The surface that this binder covers is a helical face of the target, with greasy patches set among charged side chains, most of them basic, and a loop at its edge. The target is a transcriptional regulator from Gammaproteobacteria, shown here as a sequence that may be only one domain of it. The binder is an 85-residue minibinder, a small bundle of helices. Everything that follows is computed, structures and outcomes alike: each verdict rests on how a structure prediction model rates the interface, and no assay has been run.

Target sequence: MTQSVQQQRISKALKKVWKGLTVQQRGEAATAAGTSVEYLRQVLACGRSPGAPMAKSIEKALGGQVTRQQLRPDIFDGDFEPAAPKAQAKEGAK

Starting binder sequence: SEELEAMDERDRRMLGYDIDYLADLTNALIAHIKAGEASEETRRYYIRLFRNVLMNIYRILARNGMERLFIRILRAWLRRLRRAA

A model of the two together, with the target as the first chain:
Amino acid sequence: MTQSVQQQRISKALKKVWKGLTVQQRGEAATAAGTSVEYLRQVLACGRSPGAPMAKSIEKALGGQVTRQQLRPDIFDGDFEPAAPKAQAKEGAK
Amino acid sequence: SEELEAMDERDRRMLGYDIDYLADLTNALIAHIKAGEASEETRRYYIRLFRNVLMNIYRILARNGMERLFIRILRAWLRRLRRAA
Repeated sequence: MTQSVQQQRISKALKKVWKGLTVQQRGEAATAAGTSVEYLRQVLACGRSPGAPMAKSIEKALGGQVTRQQLRPDIFDGDFEPAAPKAQAKEGAK
Repeated sequence: SEELEAMDERDRRMLGYDIDYLADLTNALIAHIKAGEASEETRRYYIRLFRNVLMNIYRILARNGMERLFIRILRAWLRRLRRAA
């Protein structure tokens, strides 16, 4: 089955985010999303589509570096532009 | 190679992903070892990751009749880890 051009662009962007994470960051992201690191790899690097709730959880876990719109464009309408990588800060201070 | 070209296209793609992942994990662990940062907890975590990716590689190669290639991959991987220790 041939992927669409948009699907190919999304897949490349997701894999780039995955390759930019350290092994520790990948483990932390998987835990934050409530999934395993292998499942997260399948989604980000190997083209697996998550369900809608998991897409939201992955977006949150990675600080918007991937978006639910990239992960499930059939479900979520909107801009595919991911957020810039977030600098680590004292986000829990409040 | 001609054996890799004979594989089903999906299997060849998934094998490529898994071989890349094995290399990625091996490089990361070796970097921890060289930096003196390979605690017992870290080693146990990498062992789980290696077991999973090696099993995936084995399953793909075995269903394609390429178990000898898996043994070569495993031996090369073990040699690389031994040299880094």

On the target, the helices of this site present K15, W18, V23, R26, G27, V37, E38, R41, Q42 and A45, and C46 sits in a loop. The binder meets them mainly with its second and third helices. In helix 2, Y17 rests against the target's C46, D18 forms a salt bridge with R41, Y21 lies against that same R41, and D24 forms a salt bridge with R26. In helix 3, the neighbors Y45 and Y46 both contact the target's V23. This starting binder is the first working design. Each trial edits the working design of the moment, and the edits are kept only if the prediction improves.

Trial 1 makes the edit Y17->M. Binder residue Y17, in helix 2, sits against the target's C46, and the edit exchanges its aromatic ring for a flexible, unbranched thioether chain.

The modelled interaction gets weaker, so Y17 stays. M17 still rests against C46, and the contacts alone do not explain the loss.

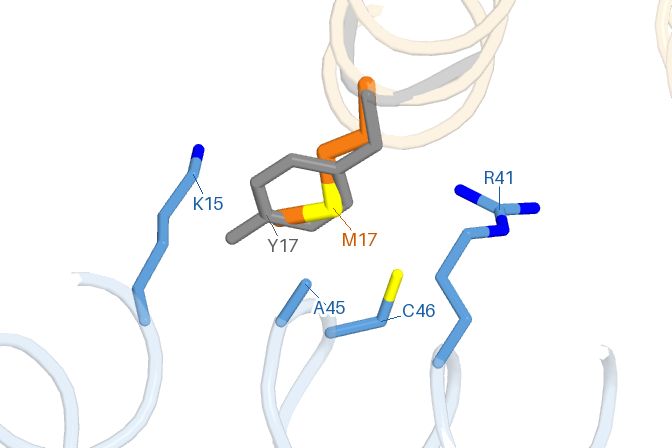
Close-up of Y17->M near target residues K15, R41, A45 and C46, with the old side chain in gray, the new one in orange and the target's residues in blue. Each close-up shows one of several predicted models, with close polar atoms joined by dashes; some don't hold up in repeat predictions, and the text doesn't count them.

Trial 2 joins two edits in helix 2, Y21->I + A28->P. Y21 lies against the target's R41; A28, two turns further along, makes only slight contact with V23. One edit trades an aromatic side chain for a branched aliphatic one, and the other puts proline inside a helix.

The pair is predicted to be strongly deleterious, and the working design is unchanged. The model no longer places the binder with any confidence, so there are no new contacts to read. Proline commonly disrupts helices, which may contribute, but the trial cannot divide the blame between the two edits.

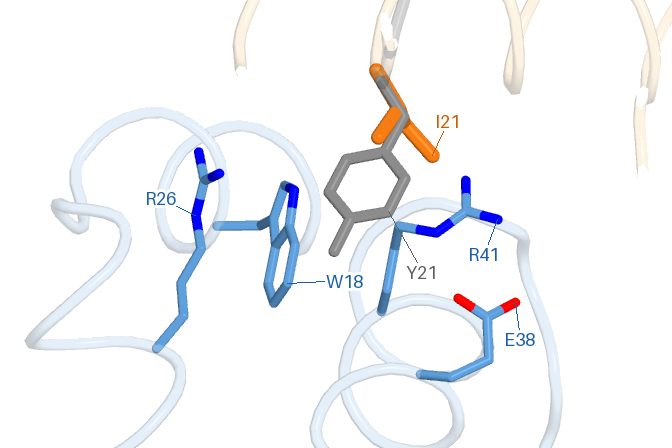
Close-up of Y21->I, the variant laid onto the earlier design's pose, near target residues W18, R26, E38 and R41.

Trial 3 makes the edit M14->I. M14 sits one turn before D18 in helix 2 and grazes the target's C46. Isoleucine is also hydrophobic, but it is shorter, stiffer and branched close to the backbone.

This edit is predicted to diminish binding, and M14 is retained. I14 has no lasting contact with the target, perhaps because its shorter side chain does not reach as far as methionine's.

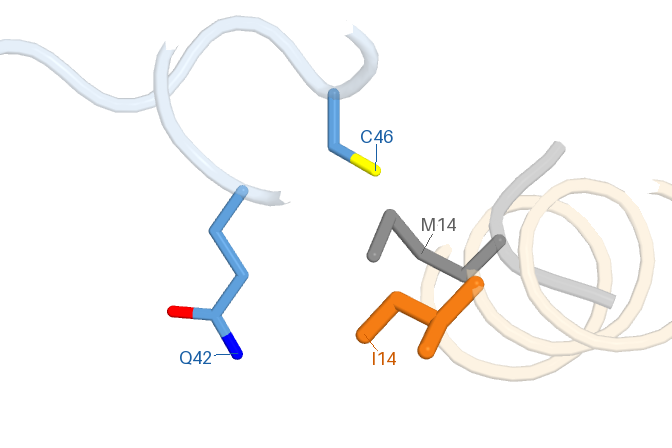
Close-up of M14->I near target residues Q42 and C46.

Trial 4 makes the edit D18->A. D18, in the middle of the helix 2 contact face, carries a negative charge that pairs with the positive charge of the target's R41. Alanine keeps the helix but has neither charge nor reach.

The modelled interaction gets much weaker, and D18 stays in the working design. The binder's placement becomes uncertain. As this is a single edit, the loss can be assigned to position 18, and the likely reason is the missing partner for R41's charge.

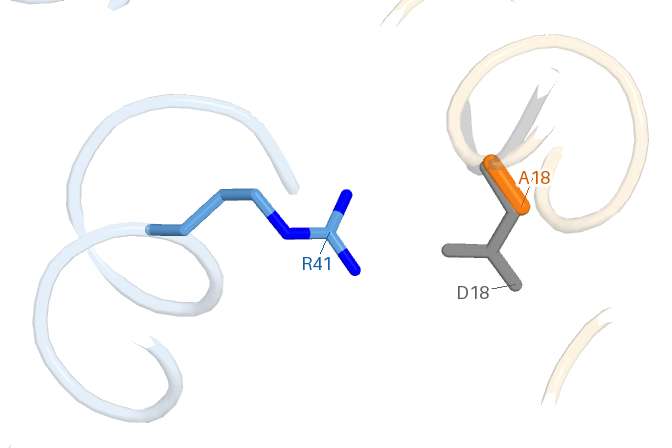
Close-up of D18->A, the variant laid onto the earlier design's pose, near target residue R41.

Trial 5 combines D18->S + Y46->R. The first edit replaces the acid that pairs with the target's R41 by a small, neutral, polar residue. The second, in helix 3, replaces the tyrosine that leans on the target's V23 by a long, positively charged side chain.

Together they are predicted to be highly deleterious, and neither is kept. No dependable placement emerges. Serine cannot supply the charge that R41 loses, and arginine is a poor match for a hydrophobic valine; either could be responsible.

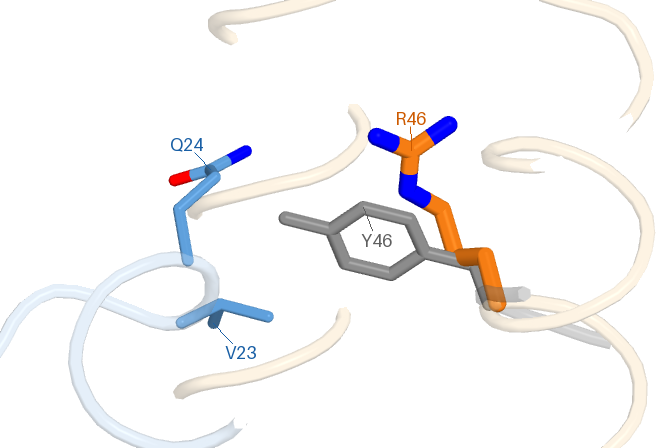
Close-up of Y46->R, the variant laid onto the earlier design's pose, near target residues V23 and Q24.

Trial 6 makes the edit Y21->E. Y21 is flat, aromatic and in contact with the target's R41. Glutamate has no ring, but it brings a negative charge into a neighborhood that holds both R41 and R26.

Binding is predicted to diminish sharply, so the tyrosine remains. The model loses its grip on how the two proteins fit together. The extra charge evidently does not make up for the lost side chain, and the likely reason is that this position relies on the tyrosine's broad aromatic surface.

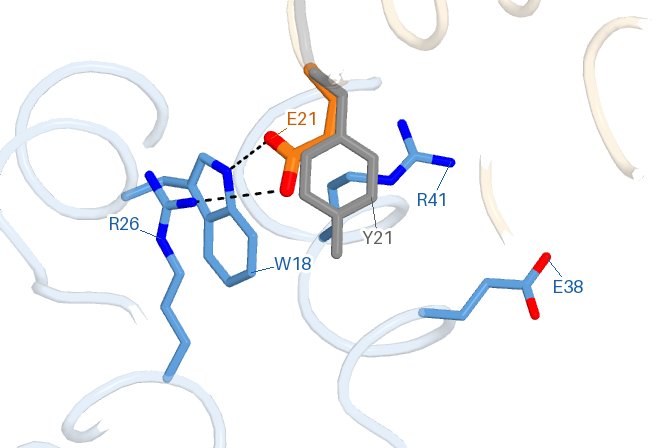
Close-up of Y21->E near target residues W18, R26, E38 and R41.

Trial 7 pairs Y17->L + H32->K. Y17 touches the target's C46, and leucine would put a compact, branched aliphatic group there. H32, near the far end of helix 2, has no steady contact with the target before the edit.

The modelled interaction gets stronger, and both edits enter the working design. L17 keeps the contact with C46, while K32, like the histidine before it, has no stable partner on the target. The contacts do not explain the gain, nor do they show which edit provides it.

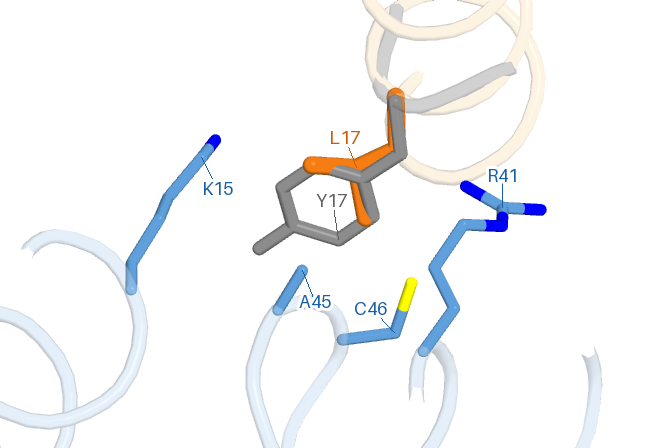
Close-up of Y17->L near target residues K15, R41, A45 and C46.

Trial 8 makes the edit Y21->H. The tyrosine lies against the target's R41. Histidine is also aromatic, but its ring is smaller and it lacks the phenol group.

The edit is predicted to be strongly deleterious, and Y21 stays. The binder can no longer be positioned reliably. Aromaticity by itself does not seem to be enough here, and the smaller size of histidine is a plausible reason.

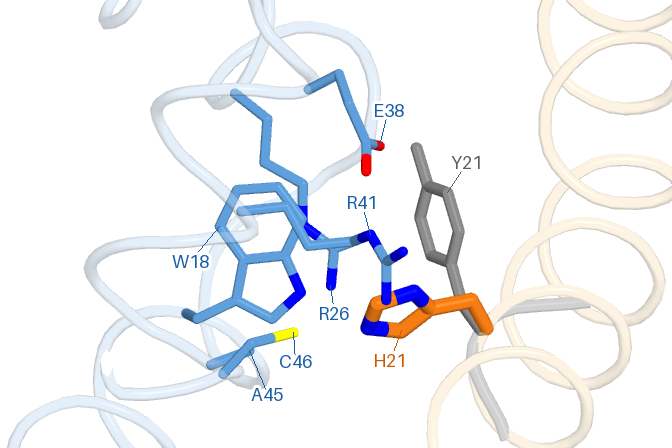
Close-up of Y21->H, the variant laid onto the earlier design's pose, near target residues W18, R26, E38, R41, A45 and C46.

Trial 9 combines D24->E + R43->I. D24, in helix 2, forms a salt bridge with the target's R26, and glutamate keeps the same charge on a side chain one carbon longer. R43, near the start of helix 3, has no steady contact with the target.

The pair is predicted to boost binding and is carried forward. E24 keeps the salt bridge with R26, and I43 remains without a regular target contact. The longer acid may suit R26 well, but the benefit belongs to the pair, and the contacts do not divide it.

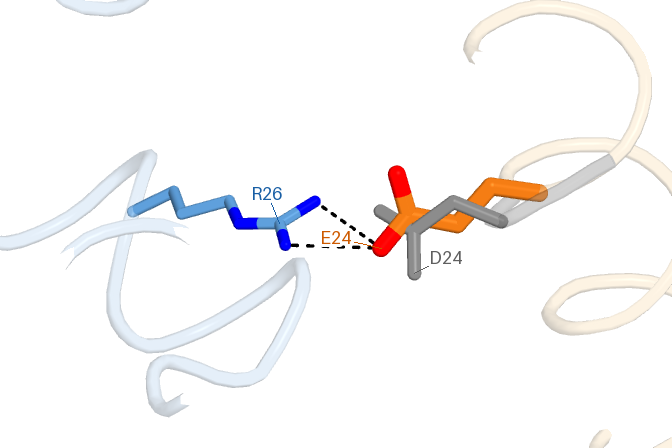
Close-up of D24->E near target residue R26.

Trial 10 makes the edit E24->Q. In the working design, E24 forms the salt bridge with the target's R26. Glutamine has nearly the same size and shape but no charge.

The modelled interaction becomes much weaker, and E24 stays. Q24 has only light contact with the target's W18 and R26. Elsewhere, the binder's L49 gains a contact with V37, which does not compensate. Because size is almost constant in this edit, the lost negative charge is the most likely cause.

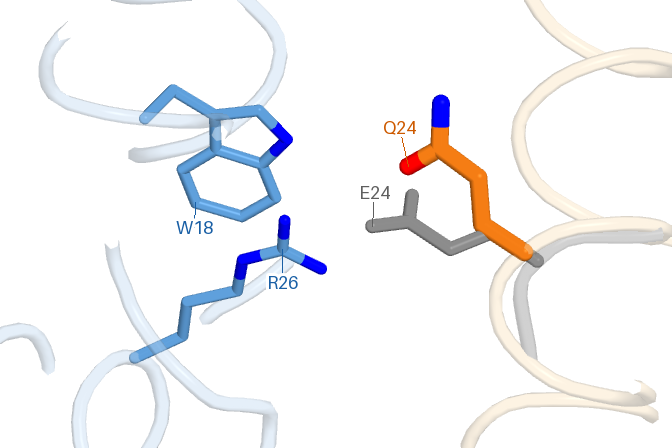
Close-up of E24->Q near target residues W18 and R26.

Trial 11 joins E24->D + A84->L. The first edit shortens the acid that pairs with the target's R26 while keeping its charge. The second enlarges a residue in helix 4, near the end of the chain, that has no steady contact with the target.

The combination is predicted to be deleterious, and the working design does not change. D24 has no stable target contact here, and neither does L84. The shorter acid may reach R26 less dependably, although aspartate did make that salt bridge in the starting design; a part played by A84->L cannot be excluded.

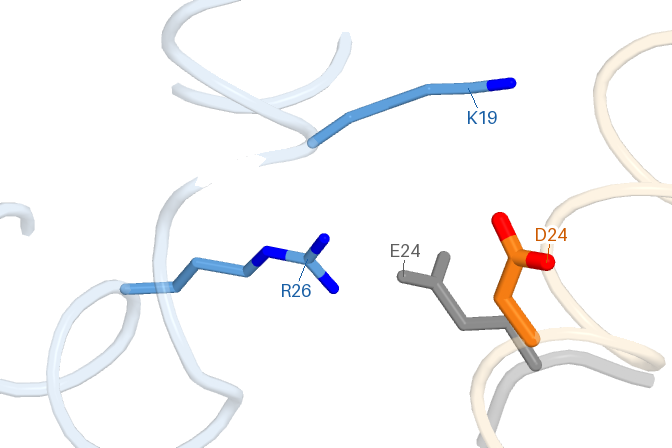
Close-up of E24->D near target residues K19 and R26.

Trial 12 makes the edit N56->M. N56, in helix 3, forms a hydrogen bond with the target's E38. Methionine cannot make that bond with its side chain; it offers a long, flexible, hydrophobic one instead.

The edit is predicted to be beneficial, and M56 joins the working design. It touches the target's R41 and Q42 only lightly. The larger changes are nearby: the binder's N52 now both hydrogen-bonds to E38 and rests against it, and the backbone of L17 forms a hydrogen bond with R41. The gain probably reflects this rearrangement, in which E38 keeps a polar partner.

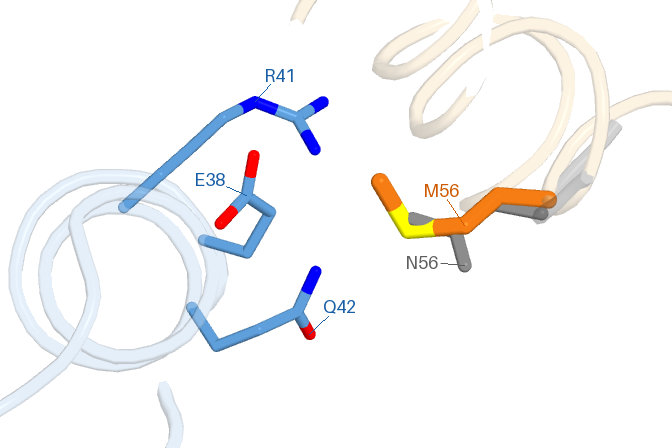
Close-up of N56->M near target residues E38, R41 and Q42.

Trial 13 combines R13->I + Y21->Q. R13, early in helix 2, brushes the target's C46, and isoleucine removes its charge. Y21 lies against R41, and glutamine is polar and neutral, with no ring.

Binding is predicted to fall steeply, and both original residues stay. The model offers no trustworthy placement. The loss of the tyrosine's aromatic bulk is a reasonable suspect, given the single edits already tried at position 21, but the effect of R13->I remains unknown.

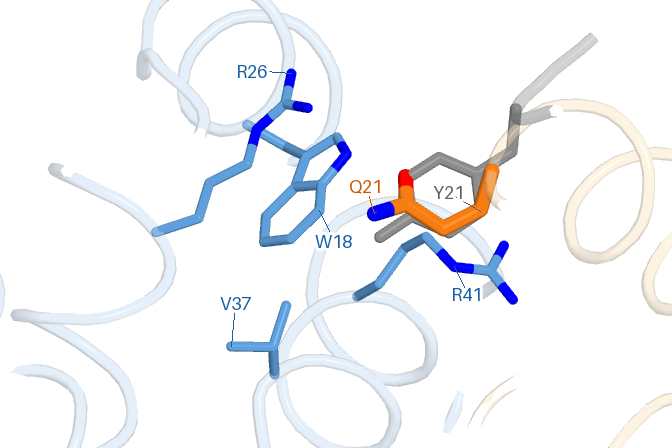
Close-up of Y21->Q near target residues W18, R26, V37 and R41.

Trial 14 pairs Y21->Q + Y46->H. Both edits remove a tyrosine: the one in helix 2 that contacts the target's R41, and the one in helix 3 that contacts V23.

The result is a large predicted loss, and neither edit is adopted. Once more the binder has no settled position on the target. Both replacements are smaller and more polar than tyrosine, which could weaken either contact, and the trial does not separate them.

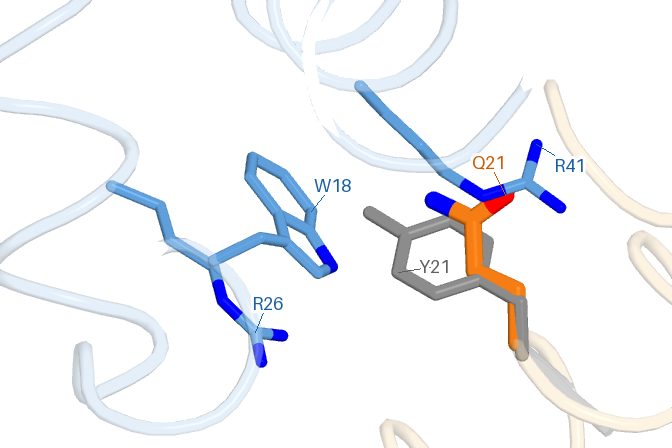
Close-up of Y21->Q, the variant laid onto the earlier design's pose, near target residues W18, R26 and R41.

Trial 15 joins R13->L + D18->Y. R13 has a marginal contact with the target's C46, and leucine makes the position hydrophobic. D18 holds the salt bridge with R41, and tyrosine replaces its charge with a large aromatic ring.

The modelled interaction gets far weaker, and the working design stands. No reliable arrangement is found. Tyrosine has no negative charge to offer R41, which is the likeliest reason, though R13->L may add to the damage.

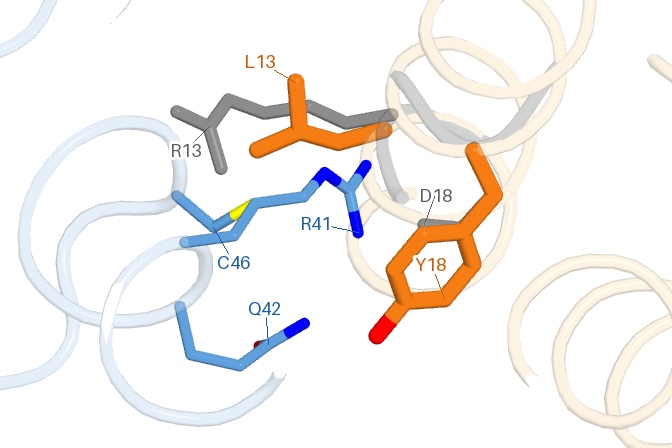
Close-up of R13->L + D18->Y, the variant laid onto the earlier design's pose, near target residues R41, Q42 and C46.

Trial 16 makes the edit Y21->S. The tyrosine against the target's R41 gives way to one of the smallest polar side chains.

This is predicted to be severely deleterious, and Y21 is kept. The predicted complex loses its definition. Serine retains a hydroxyl group but none of the ring, so the missing aromatic bulk is the probable cause.

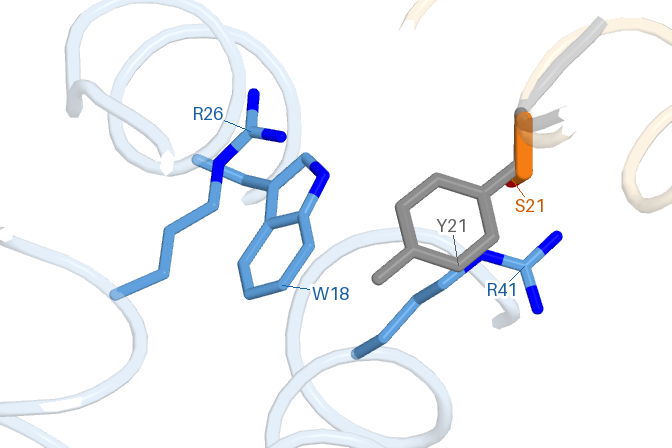
Close-up of Y21->S, the variant laid onto the earlier design's pose, near target residues W18, R26 and R41.

Trial 17 combines D18->K + Y21->S. Both residues meet the target's R41, D18 through a salt bridge and Y21 through side-chain contact. Lysine reverses the charge at position 18, and serine removes the ring at position 21.

Binding is predicted to drop drastically, and both edits are discarded. The model cannot fix the binder in place. A lysine facing R41 would set like charges against each other, but Y21->S is just as damaging by label when made alone, so the share due to lysine is unclear.

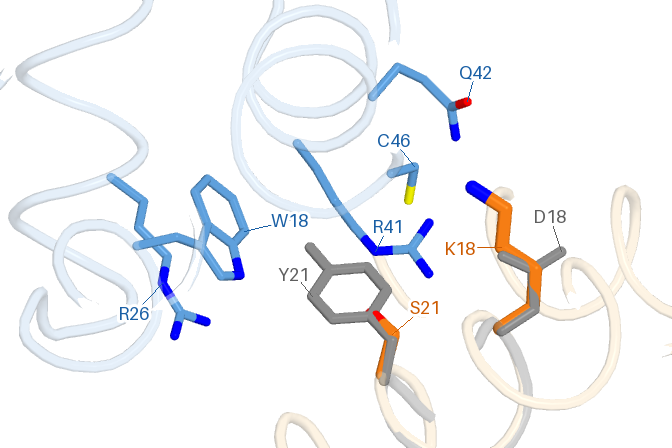
Close-up of D18->K + Y21->S, the variant laid onto the earlier design's pose, near target residues W18, R26, R41, Q42 and C46.

Trial 18 pairs L25->Y + M56->Y. L25, in helix 2, sits against the target's V23. M56, in helix 3, has light contact with R41 and Q42. Both edits introduce a bulky aromatic ring with a polar hydroxyl.

The pair is predicted to be strongly deleterious, and L25 and M56 remain. The binder's placement is lost. Tyrosine may be too large for the space that leucine fills beside V23, but the second edit could equally be at fault.

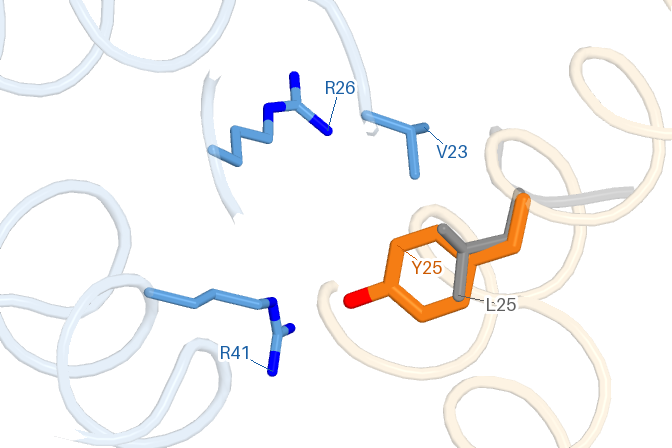
Close-up of L25->Y, the variant laid onto the earlier design's pose, near target residues V23, R26 and R41.

Trial 19 combines Y46->E + N52->M, both in helix 3. Y46 rests against the target's V23. N52 hydrogen-bonds to E38 and lies against it, and methionine would keep a side chain of similar reach without the amide.

The modelled interaction gets much weaker, and neither edit is kept. Here contacts can still be read: E46 stays against V23, M52 stays against E38, and M56 also comes to rest on E38. What disappears is the hydrogen bond to E38, a likely part of the loss, while a charged glutamate beside a valine may be another.

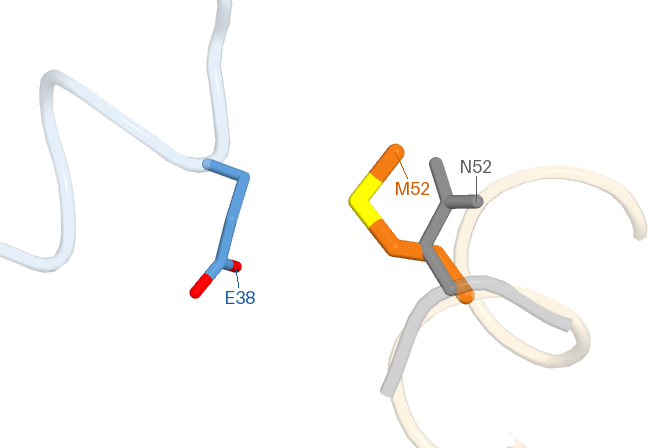
Close-up of N52->M near target residue E38.

The best design is therefore the one reached in trial 12, which carries Y17->L, H32->K, D24->E, R43->I and N56->M. Its predicted binding is far better than that of the starting design, and its modelled interface is confident.

Final binder sequence: SEELEAMDERDRRMLGLDIDYLAELTNALIAKIKAGEASEETIRYYIRLFRNVLMMIYRILARNGMERLFIRILRAWLRRLRRAA

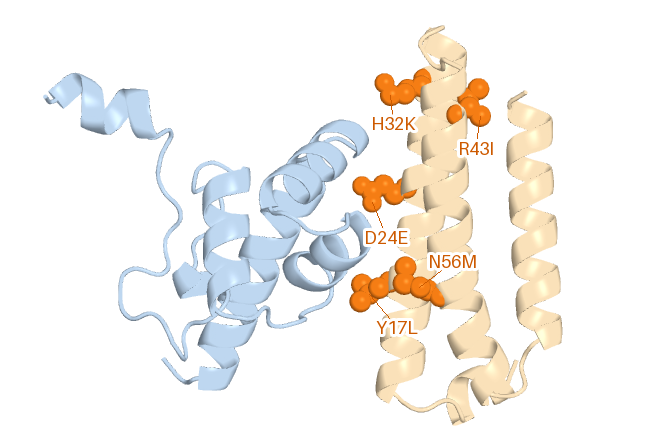
The whole final complex, with the target in pale blue, the binder in pale orange and the side chains that differ from the start as orange spheres.

In what the predictions favor, this target wants an acidic and aromatic face on helix 2, supported by helix 3. The target's R41 is the center of it. Position 18 needs a negative charge to pair with R41: alanine alone is heavily penalized, and serine, tyrosine and lysine fail in company with other edits. Position 21 needs tyrosine. Glutamate, histidine and serine each fail as single edits, and isoleucine and glutamine fail within pairs, so neither charge, polarity nor a smaller ring appears to substitute.

The target's R26 calls for an acid at position 24. Glutamate is the favored choice and its neutral twin, glutamine, is to be avoided; aspartate is less certain, since it bridges R26 in the starting design but loses that contact when tried later beside another edit. Near C46, the predictions favor methionine over isoleucine at position 14. At position 17, leucine belongs to a successful pair while methionine falls short of the original tyrosine, so leucine is a sensible but unproven preference.

The target's V23 is met by L25 and Y46. Every replacement tried there arrives with a second edit and fares badly, so keeping leucine and tyrosine is the cautious course. For the target's E38, a polar side chain at position 52 looks useful, with asparagine the one to keep, and methionine at position 56 is favored over asparagine. Above all, the predictions warn against neutralizing the acids that face R41 and R26, and against trimming the tyrosine at position 21.